# Antibody Fv design against a glutaredoxin domain-containing protein

The target was a glutaredoxin domain-containing protein from unclassified Chloroflexota.

Target sequence: MTLVLYHRIADAECAAVRRIIVERGLKPRIDFQNVLTDAAEAFAAHGGERVPALWDGESLHQGRAAVLDALDGIR

Starting Fv, numbered sequentially along each chain: VH: QVQLVQSGAEVKKPGASVKVSCKASGYTFTDGAMNWVRQAPGQGLEWIGWISPRGRDSKYNEKFKGRVTMTRDTSISTAYMELSRLRSDDTAVYYCATERRGLGRVLYYWGQGTLVTVSS VL: DIQMTQSPSSLSASVGDRVTITCKASQNIYDFLAWFQQKPGKAPKALIYSADLLLSGVPSRFSGSGSGTDFTLTISSLQPEDFATYYCQQYSIDPRTFGQGTKLEIK

The predicted pose of the binder on its target:
Amino acid sequence: MTLVLYHRIADAECAAVRRIIVERGLKPRIDFQNVLTDAAEAFAAHGGERVPALWDGESLHQGRAAVLDALDGIR
Amino acid sequence: QVQLVQSGAEVKKPGASVKVSCKASGYTFTDGAMNWVRQAPGQGLEWIGWISPRGRDSKYNEKFKGRVTMTRDTSISTAYMELSRLRSDDTAVYYCATERRGLGRVLYYWGQGTLVTVSS
Amino acid sequence: DIQMTQSPSSLSASVGDRVTITCKASQNIYDFLAWFQQKPGKAPKALIYSADLLLSGVPSRFSGSGSGTDFTLTISSLQPEDFATYYCQQYSIDPRTFGQGTKLEIK
Repeated sequence: MTLVLYHRIADAECAAVRRIIVERGLKPRIDFQNVLTDAAEAFAAHGGERVPALWDGESLHQGRAAVLDALDGIR
Repeated sequence: QVQLVQSGAEVKKPGASVKVSCKASGYTFTDGAMNWVRQAPGQGLEWIGWISPRGRDSKYNEKFKGRVTMTRDTSISTAYMELSRLRSDDTAVYYCATERRGLGRVLYYWGQGTLVTVSS
Repeated sequence: DIQMTQSPSSLSASVGDRVTITCKASQNIYDFLAWFQQKPGKAPKALIYSADLLLSGVPSRFSGSGSGTDFTLTISSLQPEDFATYYCQQYSIDPRTFGQGTKLEIK
């Protein structure tokens, strides 16, 4: 199951989350989708309202804190 | 197996329009945007734009704005790129390319290319 | 728009050589960089995404590194099938932009 991170590249909270993803070795497991591209359609379809947001295949975890909590549950 | 098959080569006069098609087979047509990239003879690659999976949004390289239109027909898994008011420097191979799910936004699947020649 | 500058524009090398190609972005693209190989008459083929992640089926002699603005593609031991033109592409922000290409020829 591929995890999807919806983000904006230059957004500070998104950048911080991406840095943590890299530091934890999770980058190969996460599909990074920039919401300023065509990914906006899928983001909206998942109920996306704010970035960063992590889609885990069932739920969209929105906001830095919710994303980090969801990442902690991934092992 | 995903394949992108493009329409055949075209020869056009300056001022004309060309419409190139890209038919997808396999199971990924709606997973990501269809991008179009061109390559003039002996030159590098130049991104033209993308059309969203459902065709409701598109974004074009400013260089082509006003001359390019991208559409798609999901019932036949086909995307189109139309370039109008052709000039001789539009002579190029035109590629369709799309993403593979899970690989971010890298252009993983490519069509075979369509040569468009614009000559007087 | 983000300008991508590759170096060198061309190089000659022998089978077995180690080759390094660099790509510089005009602004921070984080690690949203891909490398492509293109042979004459063929569409480009993606080799690496996210700067350093090797695509499935690509030989392990290919590797990528870098982040921010400076990126490198390395081929550790050239094979005959590696003689081609290589392009970097940033996909951090639209418009996607490519480097001008590096043509790798047989010495």

All structures and binding effects were computed, and none was tested experimentally.

## Trial 1: Light-chain 31 and 92

Light-chain Asp31, salt-bridged to target Lys27, was changed to Glu, and light-chain Ser92, which made a backbone hydrogen bond to target Asn34, to Ala. Computed binding went up, making this the current lead. Glu31 only grazed target Val22 and Lys27, while Ala92 kept the backbone bond. These contacts did not explain the gain.

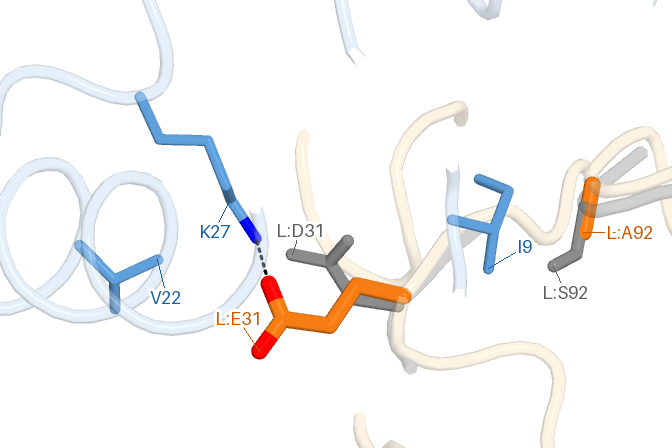
Light-chain Asp31 to Glu and Ser92 to Ala (old gray, new orange), with target Ile9, Val22 and Lys27 in blue. These views use one predicted model apiece and draw its polar contacts as dashes; the discussion ignores those that don't recur across predictions.

## Trial 2: Heavy-chain 50, light-chain 32

Heavy-chain Trp50, resting against target Thr37 and Asp38, became Phe. Light-chain Phe32, nestled among target His7, Ile9, Arg18 and Phe32, became Glu. The pair scored far below the current lead. Phe50 reached only Asp38, and Glu32 traded its packing for a hydrogen bond to His7. Lost aromatic surface at either site may have been responsible.

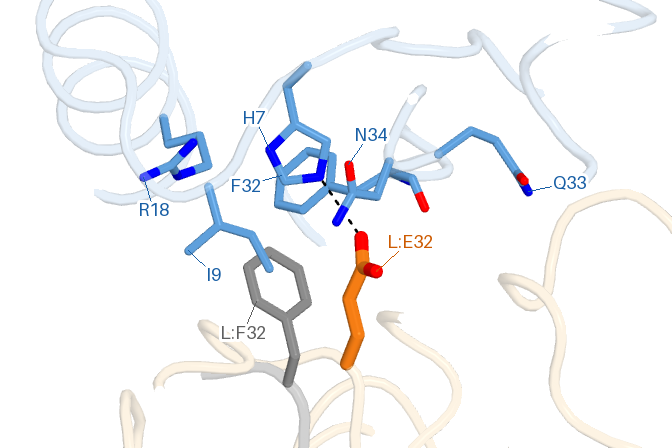
Light-chain Phe32 to Glu, with target His7, Ile9, Arg18 and Phe32.

## Trial 3: Heavy-chain 52, light-chain 49

Heavy-chain Ser52, hydrogen-bonded to target Glu41, became Gly, and light-chain framework Tyr49, which brushed target Pro28, became His. Computed binding went down sharply. Neither new residue held a contact, and backbone bonds to target Gln33 and Asn34 disappeared, suggesting a wider loosening.

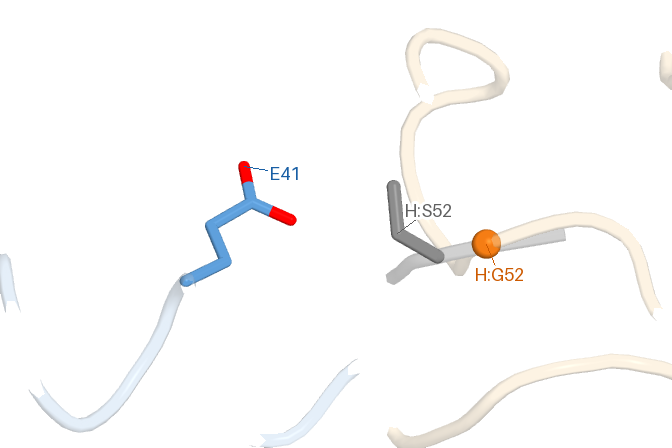
Heavy-chain Ser52 to Gly, with target Glu41.

## Trial 4: Heavy-chain 105

Heavy-chain Arg105, which salt-bridged target Asp38 and met target Thr37 through packing and a hydrogen bond, was changed to Tyr. By the model, the variant was much less likely to bind. Tyr105 kept the Thr37 contacts and lay against target Gln33, but the salt bridge vanished, as did heavy-chain Gly104's bond to Gln33. Positive charge probably mattered here.

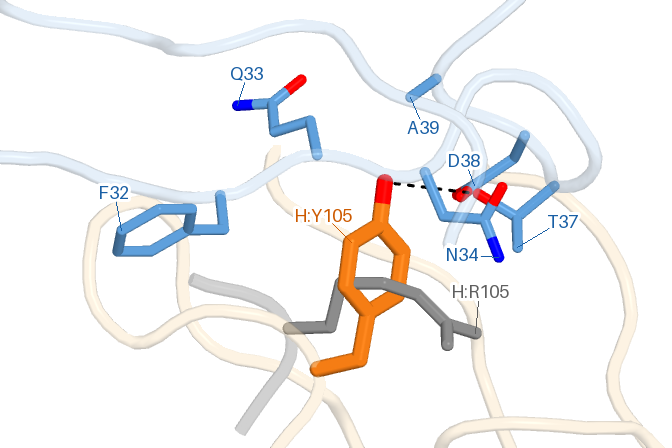
Heavy-chain Arg105 to Tyr, with target Gln33, Thr37 and Asp38.

## Trial 5: Heavy-chain 99 and 104

Heavy-chain Glu99, near the like charge of target Asp38, became Gln. Heavy-chain Gly104, with backbone hydrogen bonds to target Asp31 and Gln33, became Leu. The design scored far below the current lead. Although light-chain Arg96 gained a salt bridge to Asp38, Leu104 lost Gln33 and heavy-chain Gly102 lost Asp31. Leucine's bulk may have distorted the loop, outweighing any relief from repulsion.

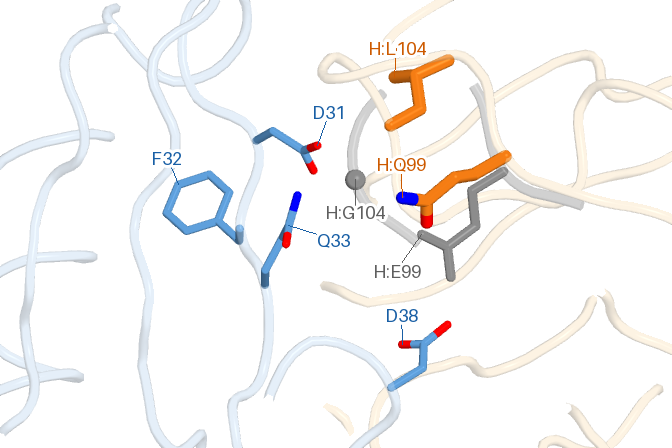
Heavy-chain Glu99 to Gln and Gly104 to Leu, with target Asp31, Gln33 and Asp38.

## Trial 6: Light-chain 52

Light-chain Asp52, a salt-bridge partner of target Lys27, was changed to Asn. Computed binding went down steeply. Asn52 hydrogen-bonded to Lys27, and heavy-chain Gly104 lost its bond to target Gln33. Since Asp and Asn are similar in shape, the missing charge was the likely cause.

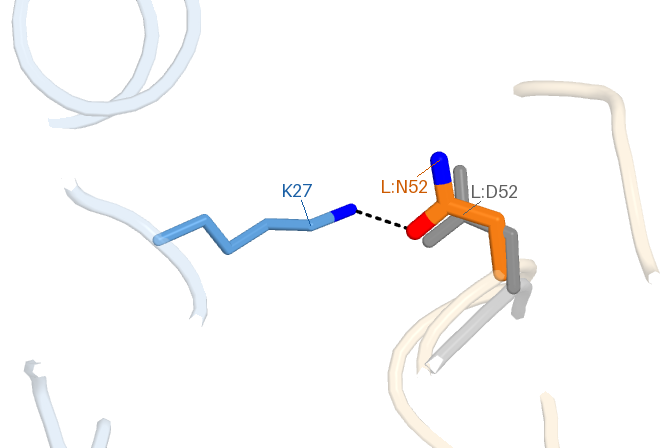
Light-chain Asp52 to Asn, with target Lys27.

## Trial 7: Heavy-chain 54 and 104

The heavy-chain replacements were Arg54 to Trp and Gly104 to Arg. Arg54 had made a backbone hydrogen bond to target Glu41, and Gly104 to target Asp31 and Gln33. The variant scored far below the current lead. Trp54 only skimmed Glu41. Arg104 engaged Gln33 and salt-bridged target Asp38, but both it and heavy-chain Gly102 lost Asp31, suggesting a displaced loop.

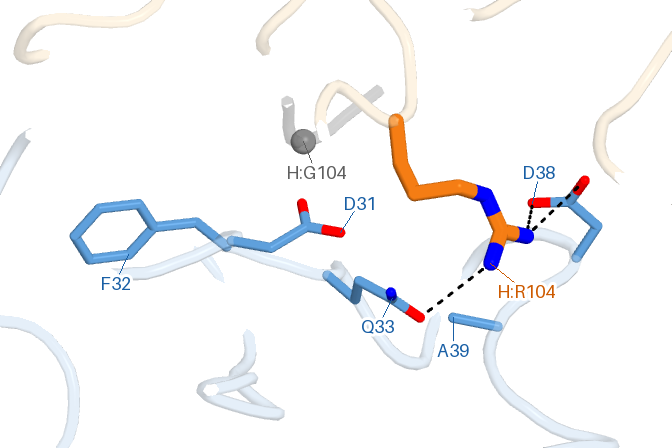
Heavy-chain Gly104 to Arg, with target Asp31, Gln33 and Asp38.

## Trial 8: Light-chain 50

Light-chain Ser50, which made a backbone hydrogen bond to target Lys27, was changed to Leu. The design scored above the current lead and took its place. Leu50 kept the bond and settled against target Lys27 and Phe32. This nonpolar contact apparently outweighed hydrogen bonds lost elsewhere, to target Gln33, Asn34 and Glu41.

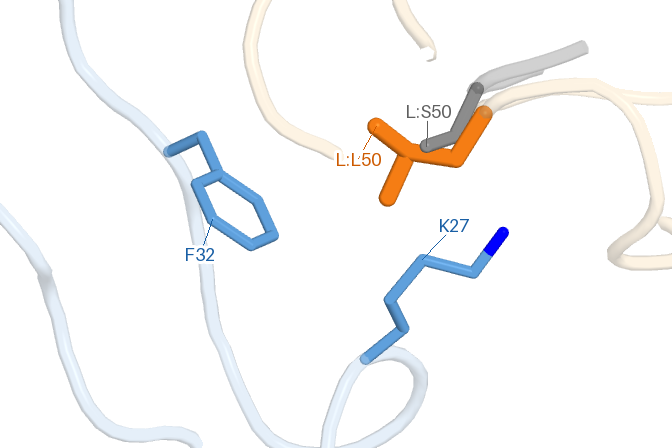
Light-chain Ser50 to Leu, with target Lys27 and Phe32.

## Trial 9: Heavy-chain 56

Heavy-chain Arg56, salt-bridged to target Glu41, was changed to Gln. Computed binding stayed about level, and the current lead was kept. Gln56 made no lasting contact, so the bridge probably contributed little.

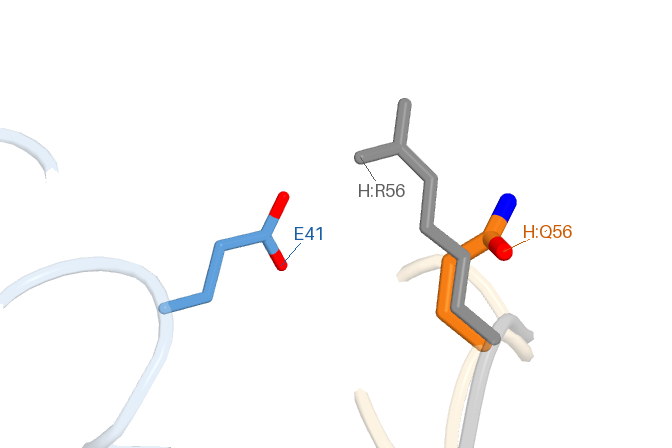
Heavy-chain Arg56 to Gln, with target Glu41.

## Trial 10: Heavy-chain 99, light-chain 50

Heavy-chain Glu99, close to target Asp38, became Arg, while light-chain Leu50, lying against target Lys27 and Phe32, became Asp. The design was more likely to bind, by the model, and became the current lead. Arg99 salt-bridged target Asp31, Asp50 kept only the backbone bond to Lys27, and hydrogen bonds to target Gln33 and Glu41 returned. Exchanging repulsion for attraction plausibly offset the lost packing, though neither replacement was tested alone.

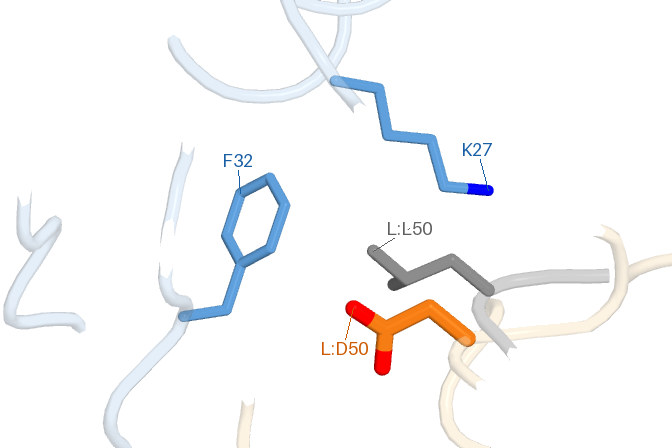
Light-chain Leu50 to Asp, with target Lys27 and Phe32.

## Trial 11: Heavy-chain 101 and 104

Heavy-chain Arg101, in faint contact with target Thr2 and Asp31, became Ser. Heavy-chain Gly104, backbone-bonded to target Asp31 and Gln33, became Leu. Computed binding went far down. The Fv could not be placed reliably, leaving no contacts to interpret, though the result echoed the earlier Gly104 replacements.

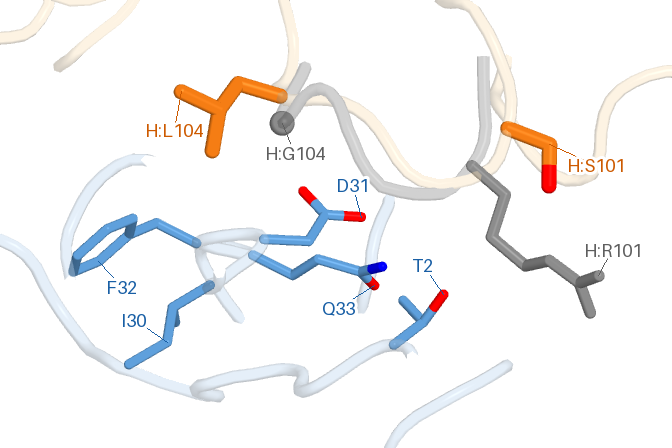
Heavy-chain Arg101 to Ser and Gly104 to Leu, with target Thr2, Asp31 and Gln33.

## Trial 12: Light-chain 32

Light-chain Phe32, which contacted target His7, Ile9, Arg18 and Phe32, was changed to Leu. It scored far below the current lead. Leu32 reached only Ile9, suggesting that this patch needed the breadth of a ring as well as hydrophobicity.

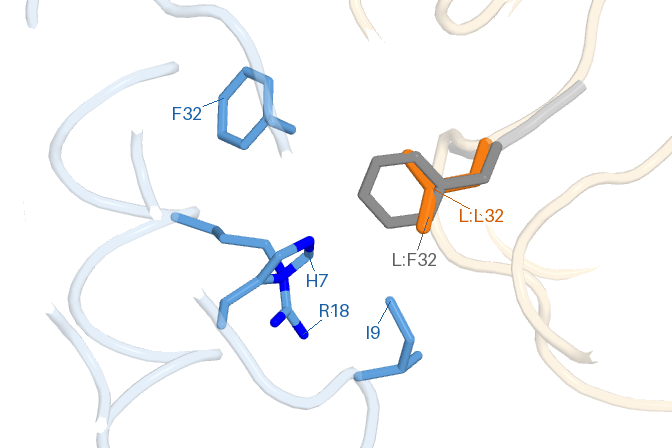
Light-chain Phe32 to Leu, with target His7, Ile9, Arg18 and Phe32.

## Trial 13: Heavy-chain 105, light-chain 32

Heavy-chain Arg105, which engaged target Gln33, Thr37 and Asp38, became Tyr. Light-chain Phe32, on the patch around target Ile9, became Asp. By the model, the variant was far less likely to bind. No dependable arrangement of the complex emerged, perhaps because a salt bridge and aromatic packing were removed together.

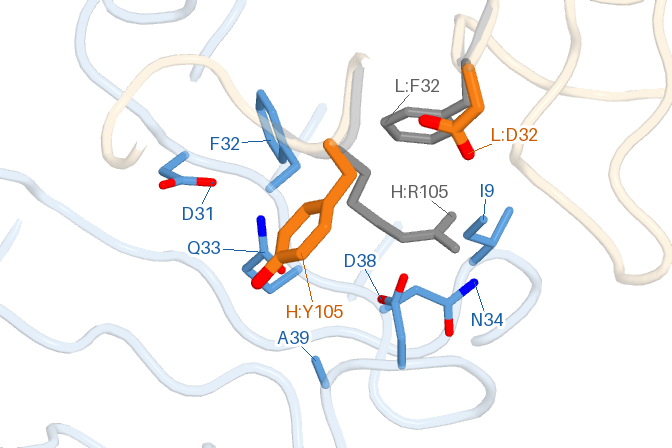
Heavy-chain Arg105 to Tyr and light-chain Phe32 to Asp, overlaid on the current lead's pose, with target Ile9, Gln33 and Asp38.

## Trial 14: Heavy-chain 31, light-chain 50

Heavy-chain Asp31, which had no stable target contact, became Leu, and light-chain Asp50, backbone-bonded to target Lys27, reverted to Ser. Computed binding went down. Leu31 found no partner and Ser50 kept the bond, while light-chain Arg96 lost a salt bridge to target Asp38. Contacts at the replaced positions left the decline unexplained.

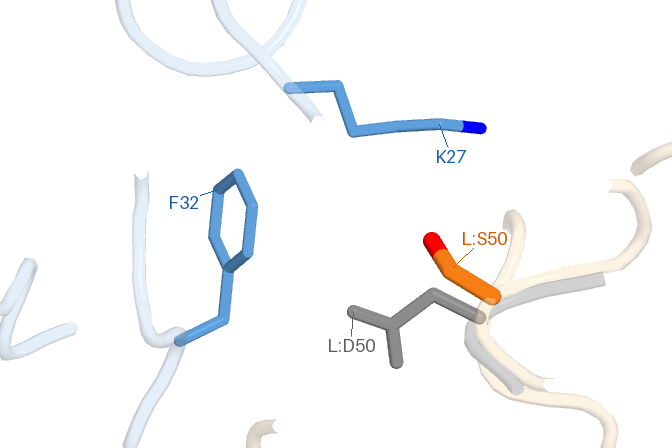
Light-chain Asp50 to Ser, with target Lys27 and Phe32.

## Trial 15: Heavy-chain 50 and 99

Heavy-chain Trp50, covering target Thr37 and Asp38, became Leu, and heavy-chain Arg99, paired with target Asp31, became Ala. The result scored far below the current lead. Leu50 touched only Asp38, Ala99 held no contact, and light-chain Asp94 came away from Thr37. Reduced packing, the lost charge pair or both were probably responsible.

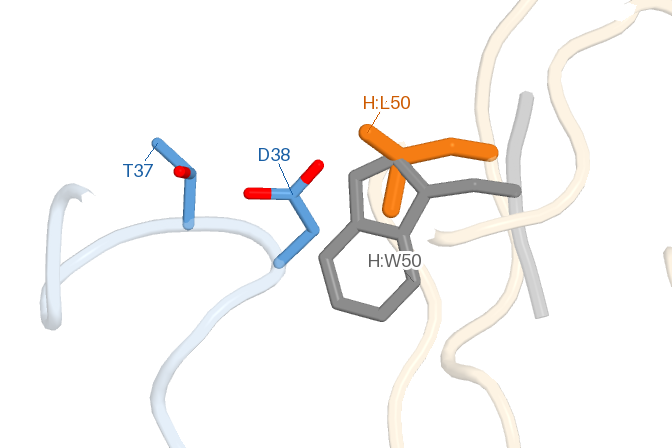
Heavy-chain Trp50 to Leu, with target Thr37 and Asp38.

## Trial 16: Heavy-chain 56, light-chain 53

Heavy-chain Arg56, now just grazing target Glu41, became Met. Light-chain Leu53, seated against target Lys27 and Pro28, became Pro. Computed binding went down heavily. Met56 engaged Glu41, but Pro53 lost contact, and the Lys27 salt bridge moved from light-chain Asp52 to Asp50. Proline's constrained backbone may have reshaped that loop.

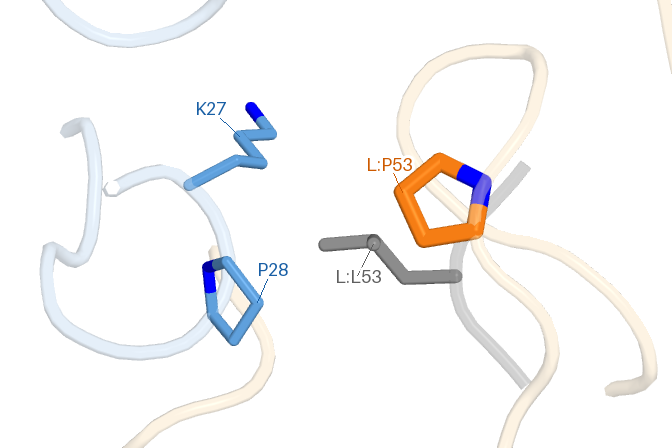
Light-chain Leu53 to Pro, with target Lys27 and Pro28.

## Trial 17: Heavy-chain 102, light-chain 31

Heavy-chain Gly102, backbone-bonded to target Asp31, and light-chain Glu31, which brushed target Arg18 and Lys27, were both changed to Arg. The design scored far below the current lead. Arg102 exchanged Asp31 for hydrogen bonds to target Met1 and Thr2, while Arg31 pressed against the positive Lys27. Either the lost backbone bond or charge repulsion could have caused the drop.

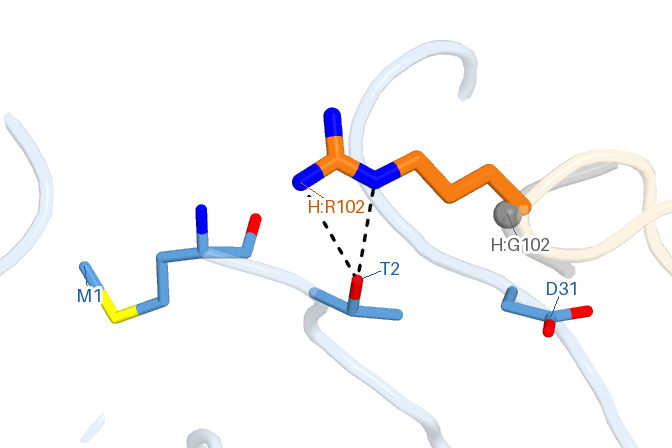
Heavy-chain Gly102 to Arg, with target Met1, Thr2 and Asp31.

## Final design

The best design came from trial 10 and scored far above the start, with a confidently predicted interface. It carried heavy-chain Glu99 to Arg and light-chain Asp31 to Glu, Ser50 to Asp and Ser92 to Ala.

Final Fv: VH: QVQLVQSGAEVKKPGASVKVSCKASGYTFTDGAMNWVRQAPGQGLEWIGWISPRGRDSKYNEKFKGRVTMTRDTSISTAYMELSRLRSDDTAVYYCATRRRGLGRVLYYWGQGTLVTVSS VL: DIQMTQSPSSLSASVGDRVTITCKASQNIYEFLAWFQQKPGKAPKALIYDADLLLSGVPSRFSGSGSGTDFTLTISSLQPEDFATYYCQQYAIDPRTFGQGTKLEIK

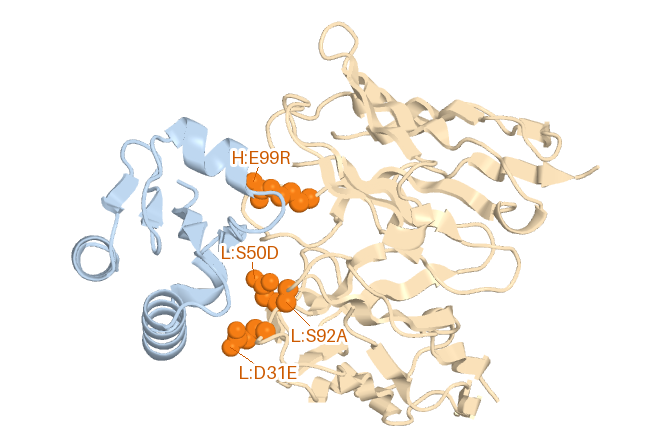
The final complex, with the target pale blue, the Fv pale orange and side chains that differ from the start as orange spheres.

## What the predictions favored

The predictions favored complementary charges: heavy-chain Arg105 at target Asp38, light-chain Asp52 at target Lys27 and, less certainly, heavy-chain Arg99 at target Asp31. They also favored broad aromatics, with light-chain Phe32 on target His7, Ile9, Arg18 and Phe32, and probably heavy-chain Trp50 over target Thr37 and Asp38. Light-chain 50 and heavy-chain 56 allowed more variety.

Neutralizing those key charges or shrinking those rings was disfavored. Paired replacements also argued for keeping heavy-chain Ser52 and light-chain Leu53, avoiding positive charge beside target Lys27, and leaving heavy-chain 102 and 104 as glycines, whose backbones could lie close to the target strand at Asp31 and Gln33.